# Nanobody variants against a galactitol phosphotransferase IIB component

The target was the galactitol-specific phosphotransferase enzyme IIB component, part of a bacterial system that couples sugar uptake to phosphorylation.

Target sequence: MKKVIVACGSGVATSQTVASKVSRLLNERNQSHIKVEVIDLKSLDSHIKDSAAYIAITKVDKQYPIPVINGIAFLTGMGMEQELQKVIDACK

Starting nanobody, 121 residues: QVQLVESGGGLVQPGGSLRLSCAASGFTLSNYVMTWVRQAPGKGPEWIATIIDSGEISYADSTKGRFTISRDNAKNTLYLQMTSLKPEDTALYYCARIDERSTGAYPFDYRGPGTQVTVSS

Folding the sequences together gives this model.
């Protein structure tokens, strides 16, 4: 079982929306073993070691040891399939 | 009735600057995820920048460092400040409101007609 995380500051509703969309897309691809968890951006660094990927919906200004996925793609639909494939690949 | 009307485009020299405006009516802009998209002739749409309801911002790599998205909640207006413009920035620029309920490929429930930016010497 693999965990990916979505984080944003005070935009909890937007993070939950992205998490729901990604979870649905993963289920459609038979990837239900990948769990999407919403966390507070302030807690991001403490969750990195336990996560296969970080789905970012805010500016990313540092490097992480796990893949960083463009979460905005799931809101706009633009590049969504490419970013979803990155999530799947990170959890292999 | 929801409307988005862009302005501020025009002809500009390479290296120049423009500020695009997107005047919103019929809804409170700060309650929605708002985005700028551009489309050059013969090409598909390209995401530029997004501001989410909390005010947090994300940019496409192609425009990072040159473009700044912002909003003025008192005027219900979204902005795109563009600097160091290049000929490849030539496109129709439009703002769009994200329908967060949508499951489709382009979940924009409203977009403006766009404003043309042409970068040419």
């Amino acid at each position: 079982m693999k965990k990916v995380i979505v984080a944003c500051g005070s935009g909890v509703a937007t993070s939950q929306t992205v998490a729901s969309k990604v979870s649905r897309l993963l289920n459609e691809r038979n990837q239900s073993h990948i769990k999407v968890e919403v966390i507070d951006l302030k807690s991001l660094d403490s969750h990195i070691k336990d996560s296969a990927a970080y789905i970012a919906i805010t500016k990313v200004d540092k490097q992480y040891p796990i893949p960083v996925i463009n979460g905005i793609a799931f809101l706009t639909g633009m590049g969504m399939e490419q970013e979803l494939q990155k999530v799947i690949d990170a959890c292999k | 009735q929801v409307q988005l009307v862009e302005s501020g485009g025009g002809l500009v020299q390479p290296g120049g600057s423009l500020r695009l405006s997107c005047a919103a009516s019929g809804f409170t802009l700060s309650n929605y995820v708002m985005t700028w998209v551009r489309q050059a002739p013969g090409k598909g749409p390209e995401w530029i920048a997004t501001i989410i309801d909390s005010g947090e911002i994300s940019y496409a790599d192609s425009t990072k460092g040159r473009f700044t998205i912002s909003r003025d909640n008192a005027k219900n207006t979204l902005y795109l400040q563009m600097t160091s413009l290049k000929p490849e920035d030539t496109a129709l620029y439009y703002c769009a409101r994200i329908d967060e309920r949508s499951t489709g490929a382009y979940p924009f429930d409203y977009r403006g007609p766009g404003t043309q930016v042409t970068v040419s010497s």

The site on the target included a loop from Gly9 to Gly11, a polar helix face carrying Thr14, Thr17, Lys21 and Arg24, a loop from Ile57 to Lys59, and a largely nonpolar patch formed by Ile72, Leu75, Thr76 and Met78.

All structures and binding effects described here were computed rather than measured in a laboratory. Numbering is sequential along each chain and follows no antibody scheme. Every mutation was in the binder, and each variant was built on and compared with the baseline, the best design up to that point.

1. Glu56Leu, in CDR2, lowered predicted affinity relative to the starting baseline. The glutamate had hydrogen-bonded to the backbone of target Gly9 and rested against target Thr58. The variant could not be placed reliably, but a leucine side chain cannot accept a hydrogen bond, which probably made it a poor partner for this loop.

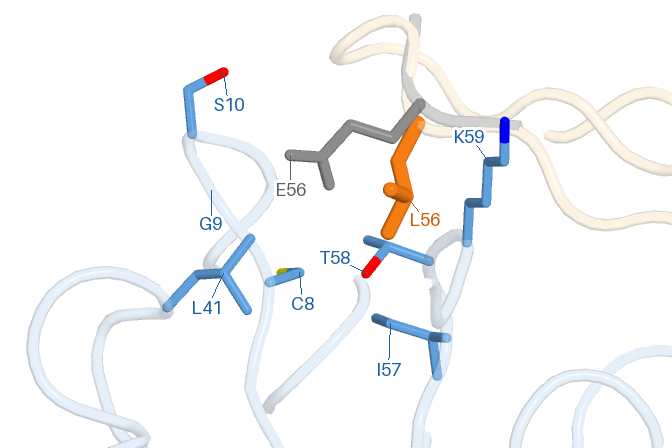
Glu56Leu overlaid on the earlier pose near target Gly9, Ser10 and Thr58, with the old side chain gray, the new one orange and target residues blue. Here and below, any dashes link polar atoms that lie close in one sampled model; some don't hold up in repeat predictions, and the text doesn't count them.

2. The CDR2 variant with Ile52Phe and Glu56Gln, set against the baseline, was a weaker predicted binder. Ile52 had contacted target Thr14, while Glu56 had engaged target Gly9 and Thr58. No dependable pose emerged, so either the added aromatic bulk or the lost negative charge could have been responsible.

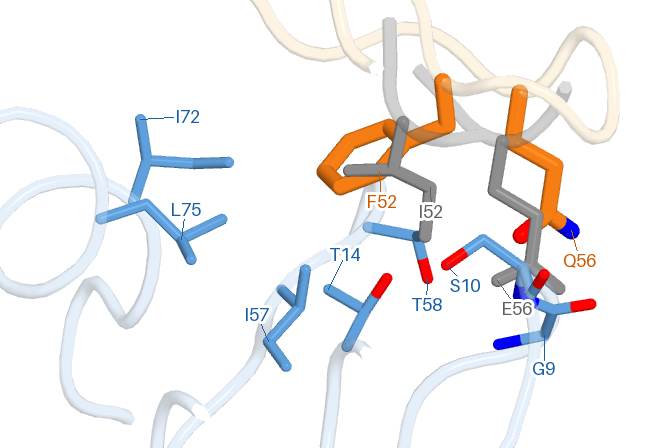
Ile52Phe and Glu56Gln with target Gly9, Thr14 and Thr58.

3. The binder with Ala105Arg, in CDR3, was expected to bind about as avidly as the baseline. Alanine had only grazed target Thr76, Gly77 and Met78, and arginine found no lasting partner. The position apparently tolerated a long, charged side chain without benefiting, and the mutation was not kept.

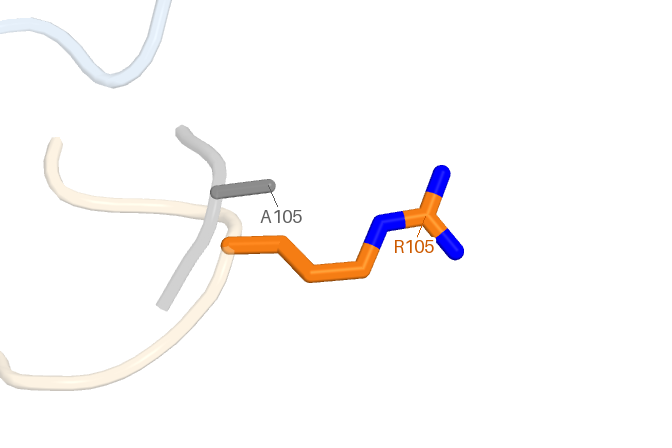
Ala105Arg, with no target residue near enough to draw.

4. With Ile52Tyr in CDR2 and Phe108Ala in CDR3, predicted affinity fell far below the baseline. Ile52 had met target Thr14, and Phe108 had lain against target Thr76 and Met78. The new arrangement was uncertain. Crowding at one position and loss of nonpolar surface at the other were both plausible causes.

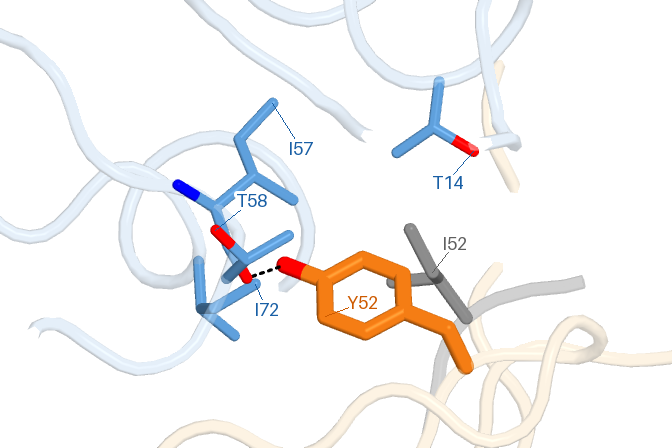
Ile52Tyr with target Thr14, Ile57, Thr58 and Ile72.

5. The variant with Ile57Asn in CDR2 and Thr103Asn in CDR3 was a stronger predicted binder than the baseline and replaced it. Binder residue 57 kept its main-chain hydrogen bond to the backbone of target Lys59. Thr103 had scarcely reached target Arg24, whereas Asn103 lay against it and formed a hydrogen bond. An amide oxygen suits arginine's donors, making this a likely source of the gain, although neither mutation was tested alone.

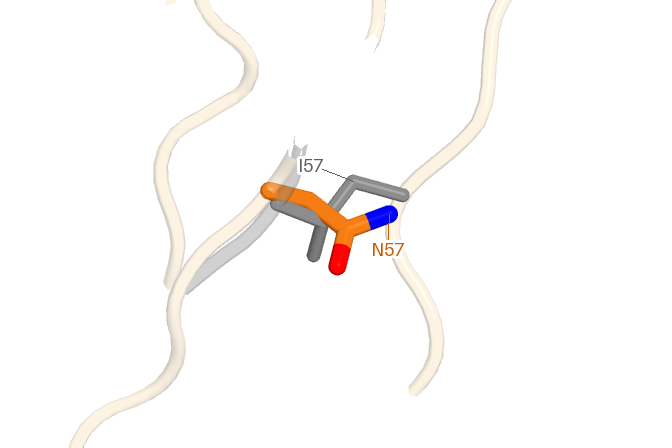
Ile57Asn, with no target residue close enough to show.

6. The binder with Ile52Thr and Asp53Tyr was expected to bind far less avidly than the baseline. Both original CDR2 residues had engaged target Thr14, isoleucine through packing and aspartate through a hydrogen bond. Shrinking one while enlarging its neighbour may have spoiled that fit, but there was no reliable pose to confirm it.

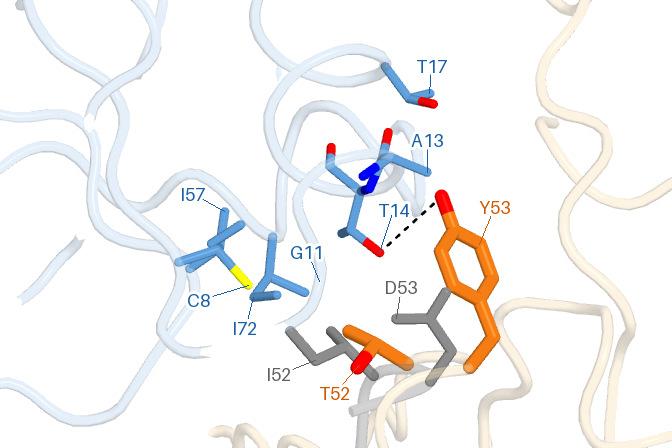
Ile52Thr and Asp53Tyr near target Gly11, Ala13, Thr14 and Thr17.

7. Pro107Ala, in CDR3, improved predicted affinity over the baseline and was carried forward. Like proline, alanine sat against target Thr76, but it also formed a backbone-to-backbone hydrogen bond with that residue. Proline lacks an amide hydrogen and restricts the main chain, so replacing it probably allowed this pairing. The gain came despite a lost contact between binder framework Pro45 and target Met78.

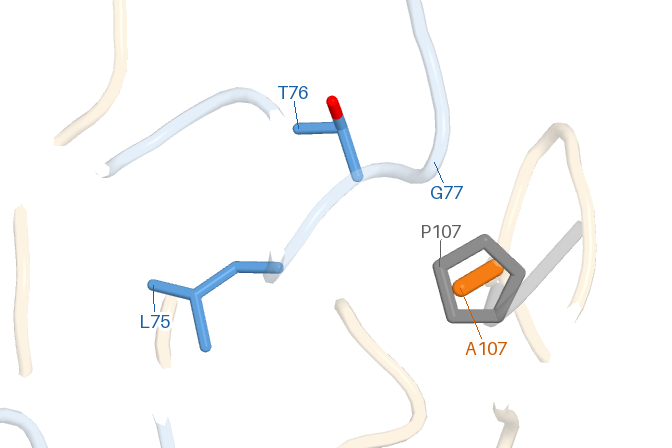
Pro107Ala beside target Leu75, Thr76 and Gly77.

8. The Glu100Arg variant, set against the new baseline, was a weaker binder in the prediction. This CDR3 glutamate had packed against and hydrogen-bonded to target Thr17, while its backbone bonded to target Lys21. Arginine kept only the packing. The missing bonds, and perhaps a positive charge near the lysine, could explain the decline.

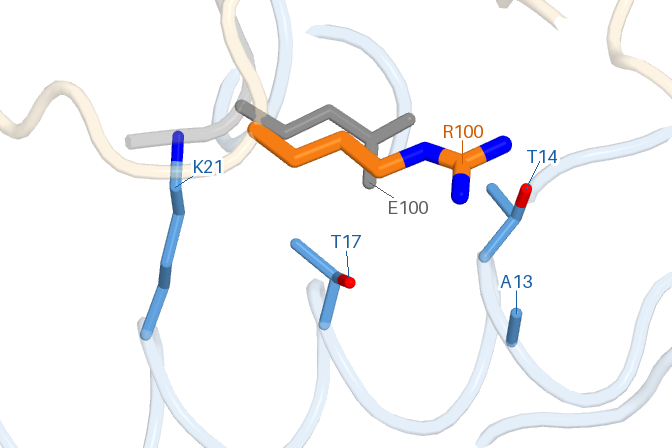
Glu100Arg with target Thr14, Thr17 and Lys21.

9. The binder with Ile52Val and Ser54Leu, both in CDR2, was expected to bind less avidly than the baseline. Valine preserved the contact with target Thr14, but leucine only brushed target Ser10, where serine had fitted closely. A small polar residue may suit that loop better, though a cost from the shorter valine could not be excluded.

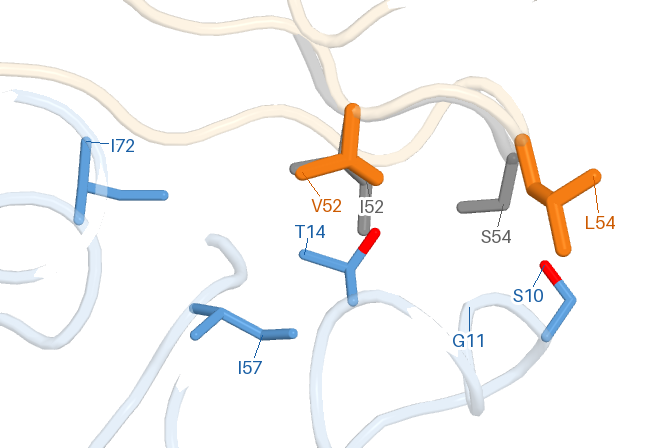
Ile52Val and Ser54Leu near target Ser10, Gly11 and Thr14.

10. With Glu56Pro in CDR2 and Ser102Thr in CDR3, computed affinity dropped steeply from the baseline. Proline still touched target Thr58 but lost the bond to target Gly9, and residue 102 lost its backbone bond to target Lys21. Binder Ile52 and Asp53 also lost their contacts with target Thr14, and binder Glu100 its bond to target Thr17, although binder Pro45 regained target Met78. Such scattered changes suggested a shift of the whole interface.

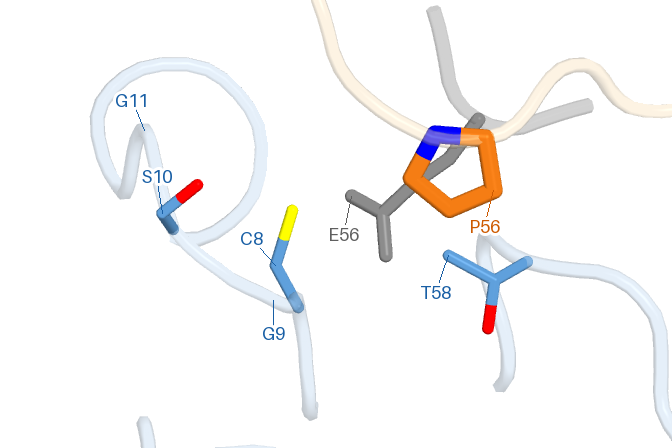
Glu56Pro beside target Gly9, Ser10, Gly11 and Thr58.

11. The CDR3 variant with Glu100Leu and Ala105Arg was a far weaker predicted binder than the baseline. Its pose was unresolved. Ala105 had been peripheral, and arginine there had made little difference earlier. Suspicion therefore fell on leucine, which could not reproduce the glutamate's hydrogen bond to target Thr17.

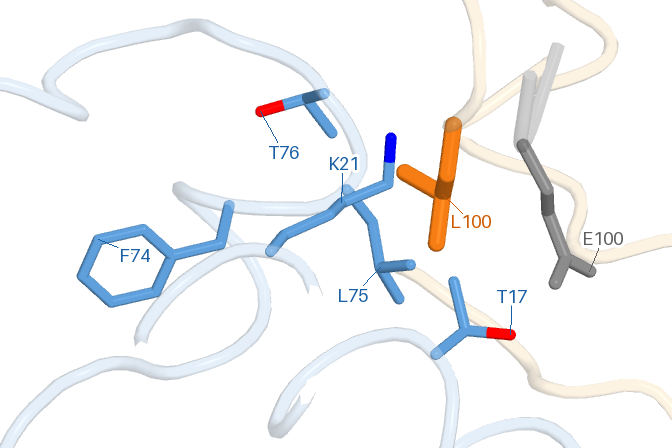
Glu100Leu overlaid on the earlier pose near target Thr17, Lys21 and Leu75.

12. The binder with Ser54Thr was expected to bind roughly as avidly as the baseline, which stayed unchanged. Serine's contact with target Ser10 gave way to a glancing approach to target Gly11. That contact thus seemed dispensable, at least when this CDR2 residue remained small and polar.

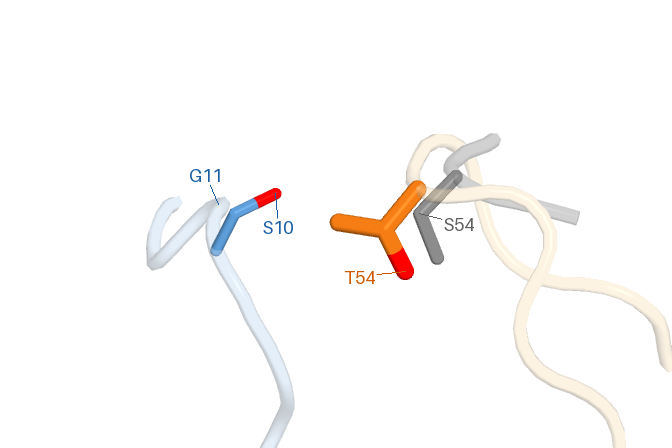
Ser54Thr beside target Ser10 and Gly11.

13. Ile98Val with Glu100Pro, both in CDR3, greatly diminished predicted affinity versus the baseline. Ile98 had lain against target Leu75 and Thr76, and Glu100 had bonded to target Thr17 and Lys21. No trustworthy pose was obtained. Proline removed the carboxylate and may have distorted the loop, but this variant could not separate the two mutations.

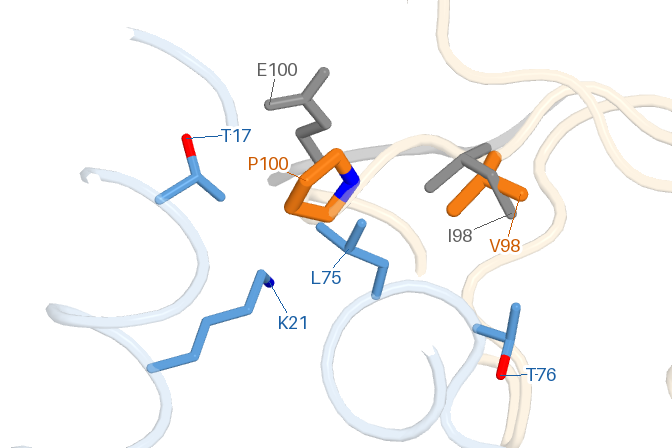
Ile98Val and Glu100Pro overlaid on the earlier pose with target Thr17, Lys21, Leu75 and Thr76.

14. The variant with Ile52Tyr in CDR2 and Gly104Ala in CDR3, set against the baseline, was a much weaker modelled binder. Tyrosine reached target Thr14, Ile57, Ile72 and Leu75 and bonded to the backbone of target Ile57. However, binder Thr50, Asp53 and Ser54 lost their respective contacts with target Ile72, Thr14 and Ser10. Residue 104 remained marginal beside target Thr76 and Gly77. The ring seemed to gain contacts at its neighbours' expense, though losing glycine's flexibility may also have mattered.

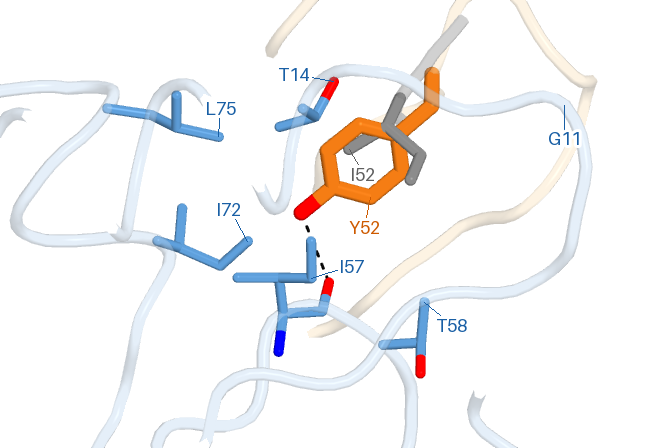
Ile52Tyr among target Thr14, Ile57, Ile72 and Leu75.

15. The binder with Asn57Arg in CDR2 and Glu100Gly in CDR3 was expected to bind much less avidly than the baseline. Arginine preserved the backbone pairing with target Lys59, while glycine hardly reached target Thr17 and made neither of the glutamate's hydrogen bonds. Backbone bonds from binder Ser102 to target Lys21 and binder Ala107 to target Thr76 also disappeared, although binder Pro45 again met target Met78. Glycine may have loosened CDR3 as a whole.

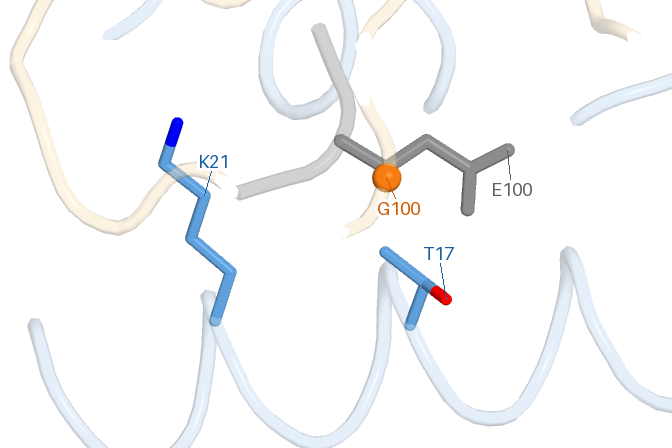
Glu100Gly with target Thr17 and Lys21.

16. With Asp53Pro in CDR2 and Ile98Val in CDR3, predicted affinity rose above the baseline, and both were carried forward. Proline gave up the hydrogen bond to target Thr14, and valine retained target Leu75 but lost target Thr76. These contacts did not explain the gain. Proline might have stiffened CDR2 in a useful shape, but neither mutation was isolated. Valine's presence here also suggested that Glu100Pro had been the main liability in variant 13.

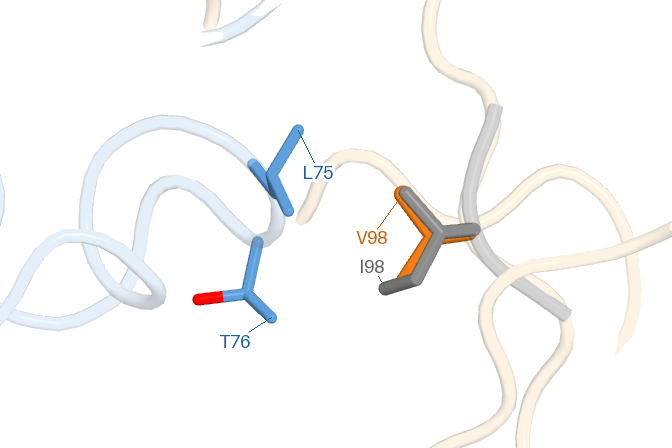
Ile98Val beside target Leu75 and Thr76.

17. The variant with Thr35His in CDR1 and Asn103Asp in CDR3 was a far weaker predicted binder than the new baseline. Thr35 had only skimmed target Thr76, while Asn103 had bonded to target Lys21 and Arg24. Aspartate might seem well matched to those basic residues, and without a credible pose the loss remained unexplained. Crowding by histidine was one possibility.

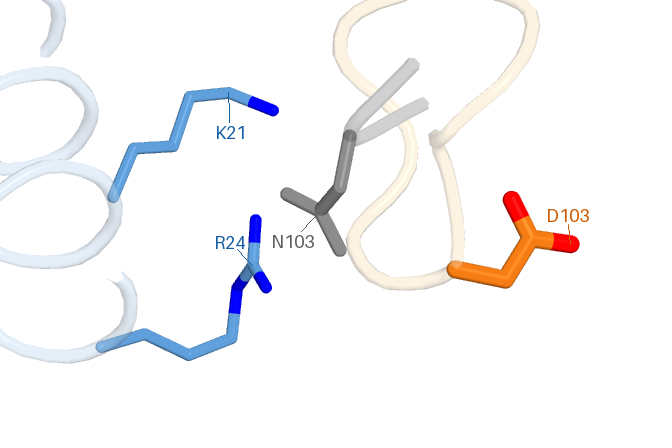
Asn103Asp overlaid on the earlier pose beside target Lys21 and Arg24.

18. The binder with Glu100Asp was expected to bind far less avidly than the baseline. Glutamate's bonds to target Thr17 and Lys21 gave way to a bond from the aspartate's backbone to target Thr17. Binder Glu56, Ser58 and Ser102 lost contacts with target Gly11, Ile72 and Lys21, respectively, while binder Pro45, Ile52 and Tyr106 picked up target Met78, Cys8 and Lys21. Since the charge was unchanged, side-chain reach appeared crucial at this CDR3 position.

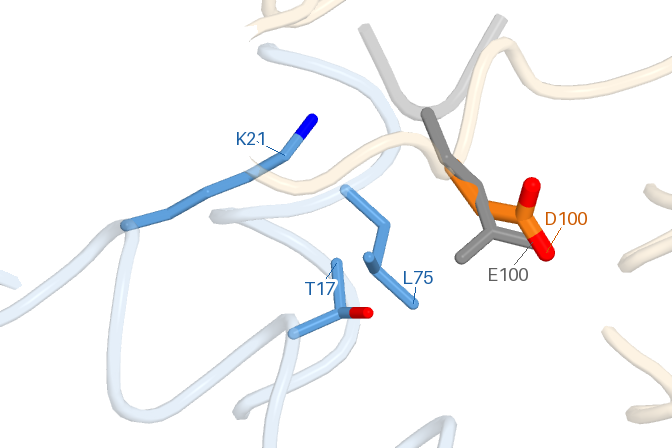
Glu100Asp with target Thr17, Lys21 and Leu75.

19. Ala107His with Phe108Ser, both in CDR3, sharply reduced predicted affinity from the baseline. Ala107 had nestled against target Thr76 and paired with its backbone, and Phe108 had covered target Thr76 and Met78. The variant had no well-defined placement. Histidine may have been too bulky for that close approach, and serine too small and polar to replace the ring.

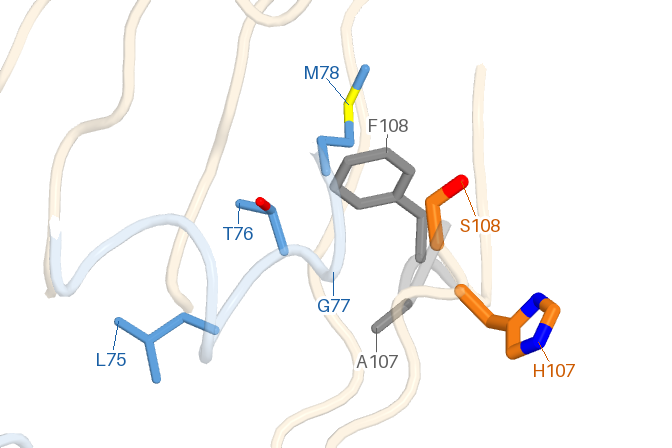
Ala107His and Phe108Ser with target Leu75, Thr76, Gly77 and Met78.

The best design was variant 16, which carried Asp53Pro, Ile57Asn, Ile98Val, Thr103Asn and Pro107Ala and was predicted to bind far better than the start.

Final sequence: QVQLVESGGGLVQPGGSLRLSCAASGFTLSNYVMTWVRQAPGKGPEWIATIIPSGENSYADSTKGRFTISRDNAKNTLYLQMTSLKPEDTALYYCARVDERSNGAYAFDYRGPGTQVTVSS

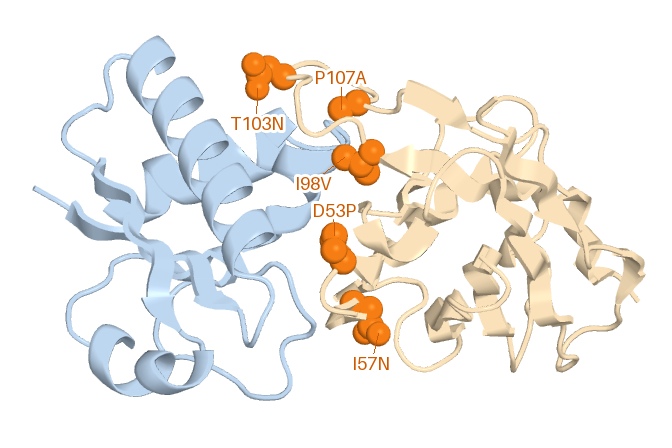
The final complex, with the target pale blue, the binder pale orange and side chains differing from the start as orange spheres.

Along the target's polar helix, the predictions favored glutamate at binder position 100, reaching target Thr17, and asparagine at 103, engaging target Lys21 and Arg24. The backbones of binder residues 100 and 102 also held target Lys21. In CDR2, they favored Glu56 against the backbone of target Gly9 to Gly11, a medium aliphatic residue at 52 and a small polar one at 54. Binder residue 57 paired with target Lys59 through its main chain with every side chain tried.

Over the target's nonpolar patch, the favored design used framework Val37 and Trp47, CDR2 Thr50 and Ser58, and CDR3 Val98, Tyr106 and Phe108, with a small residue at 107 whose backbone could pair with target Thr76. The predictions argued against replacing binder Glu56 or Glu100, even with aspartate at 100. They also disfavored aromatic rings at 52 and small residues at 108, although those were tested only alongside other mutations.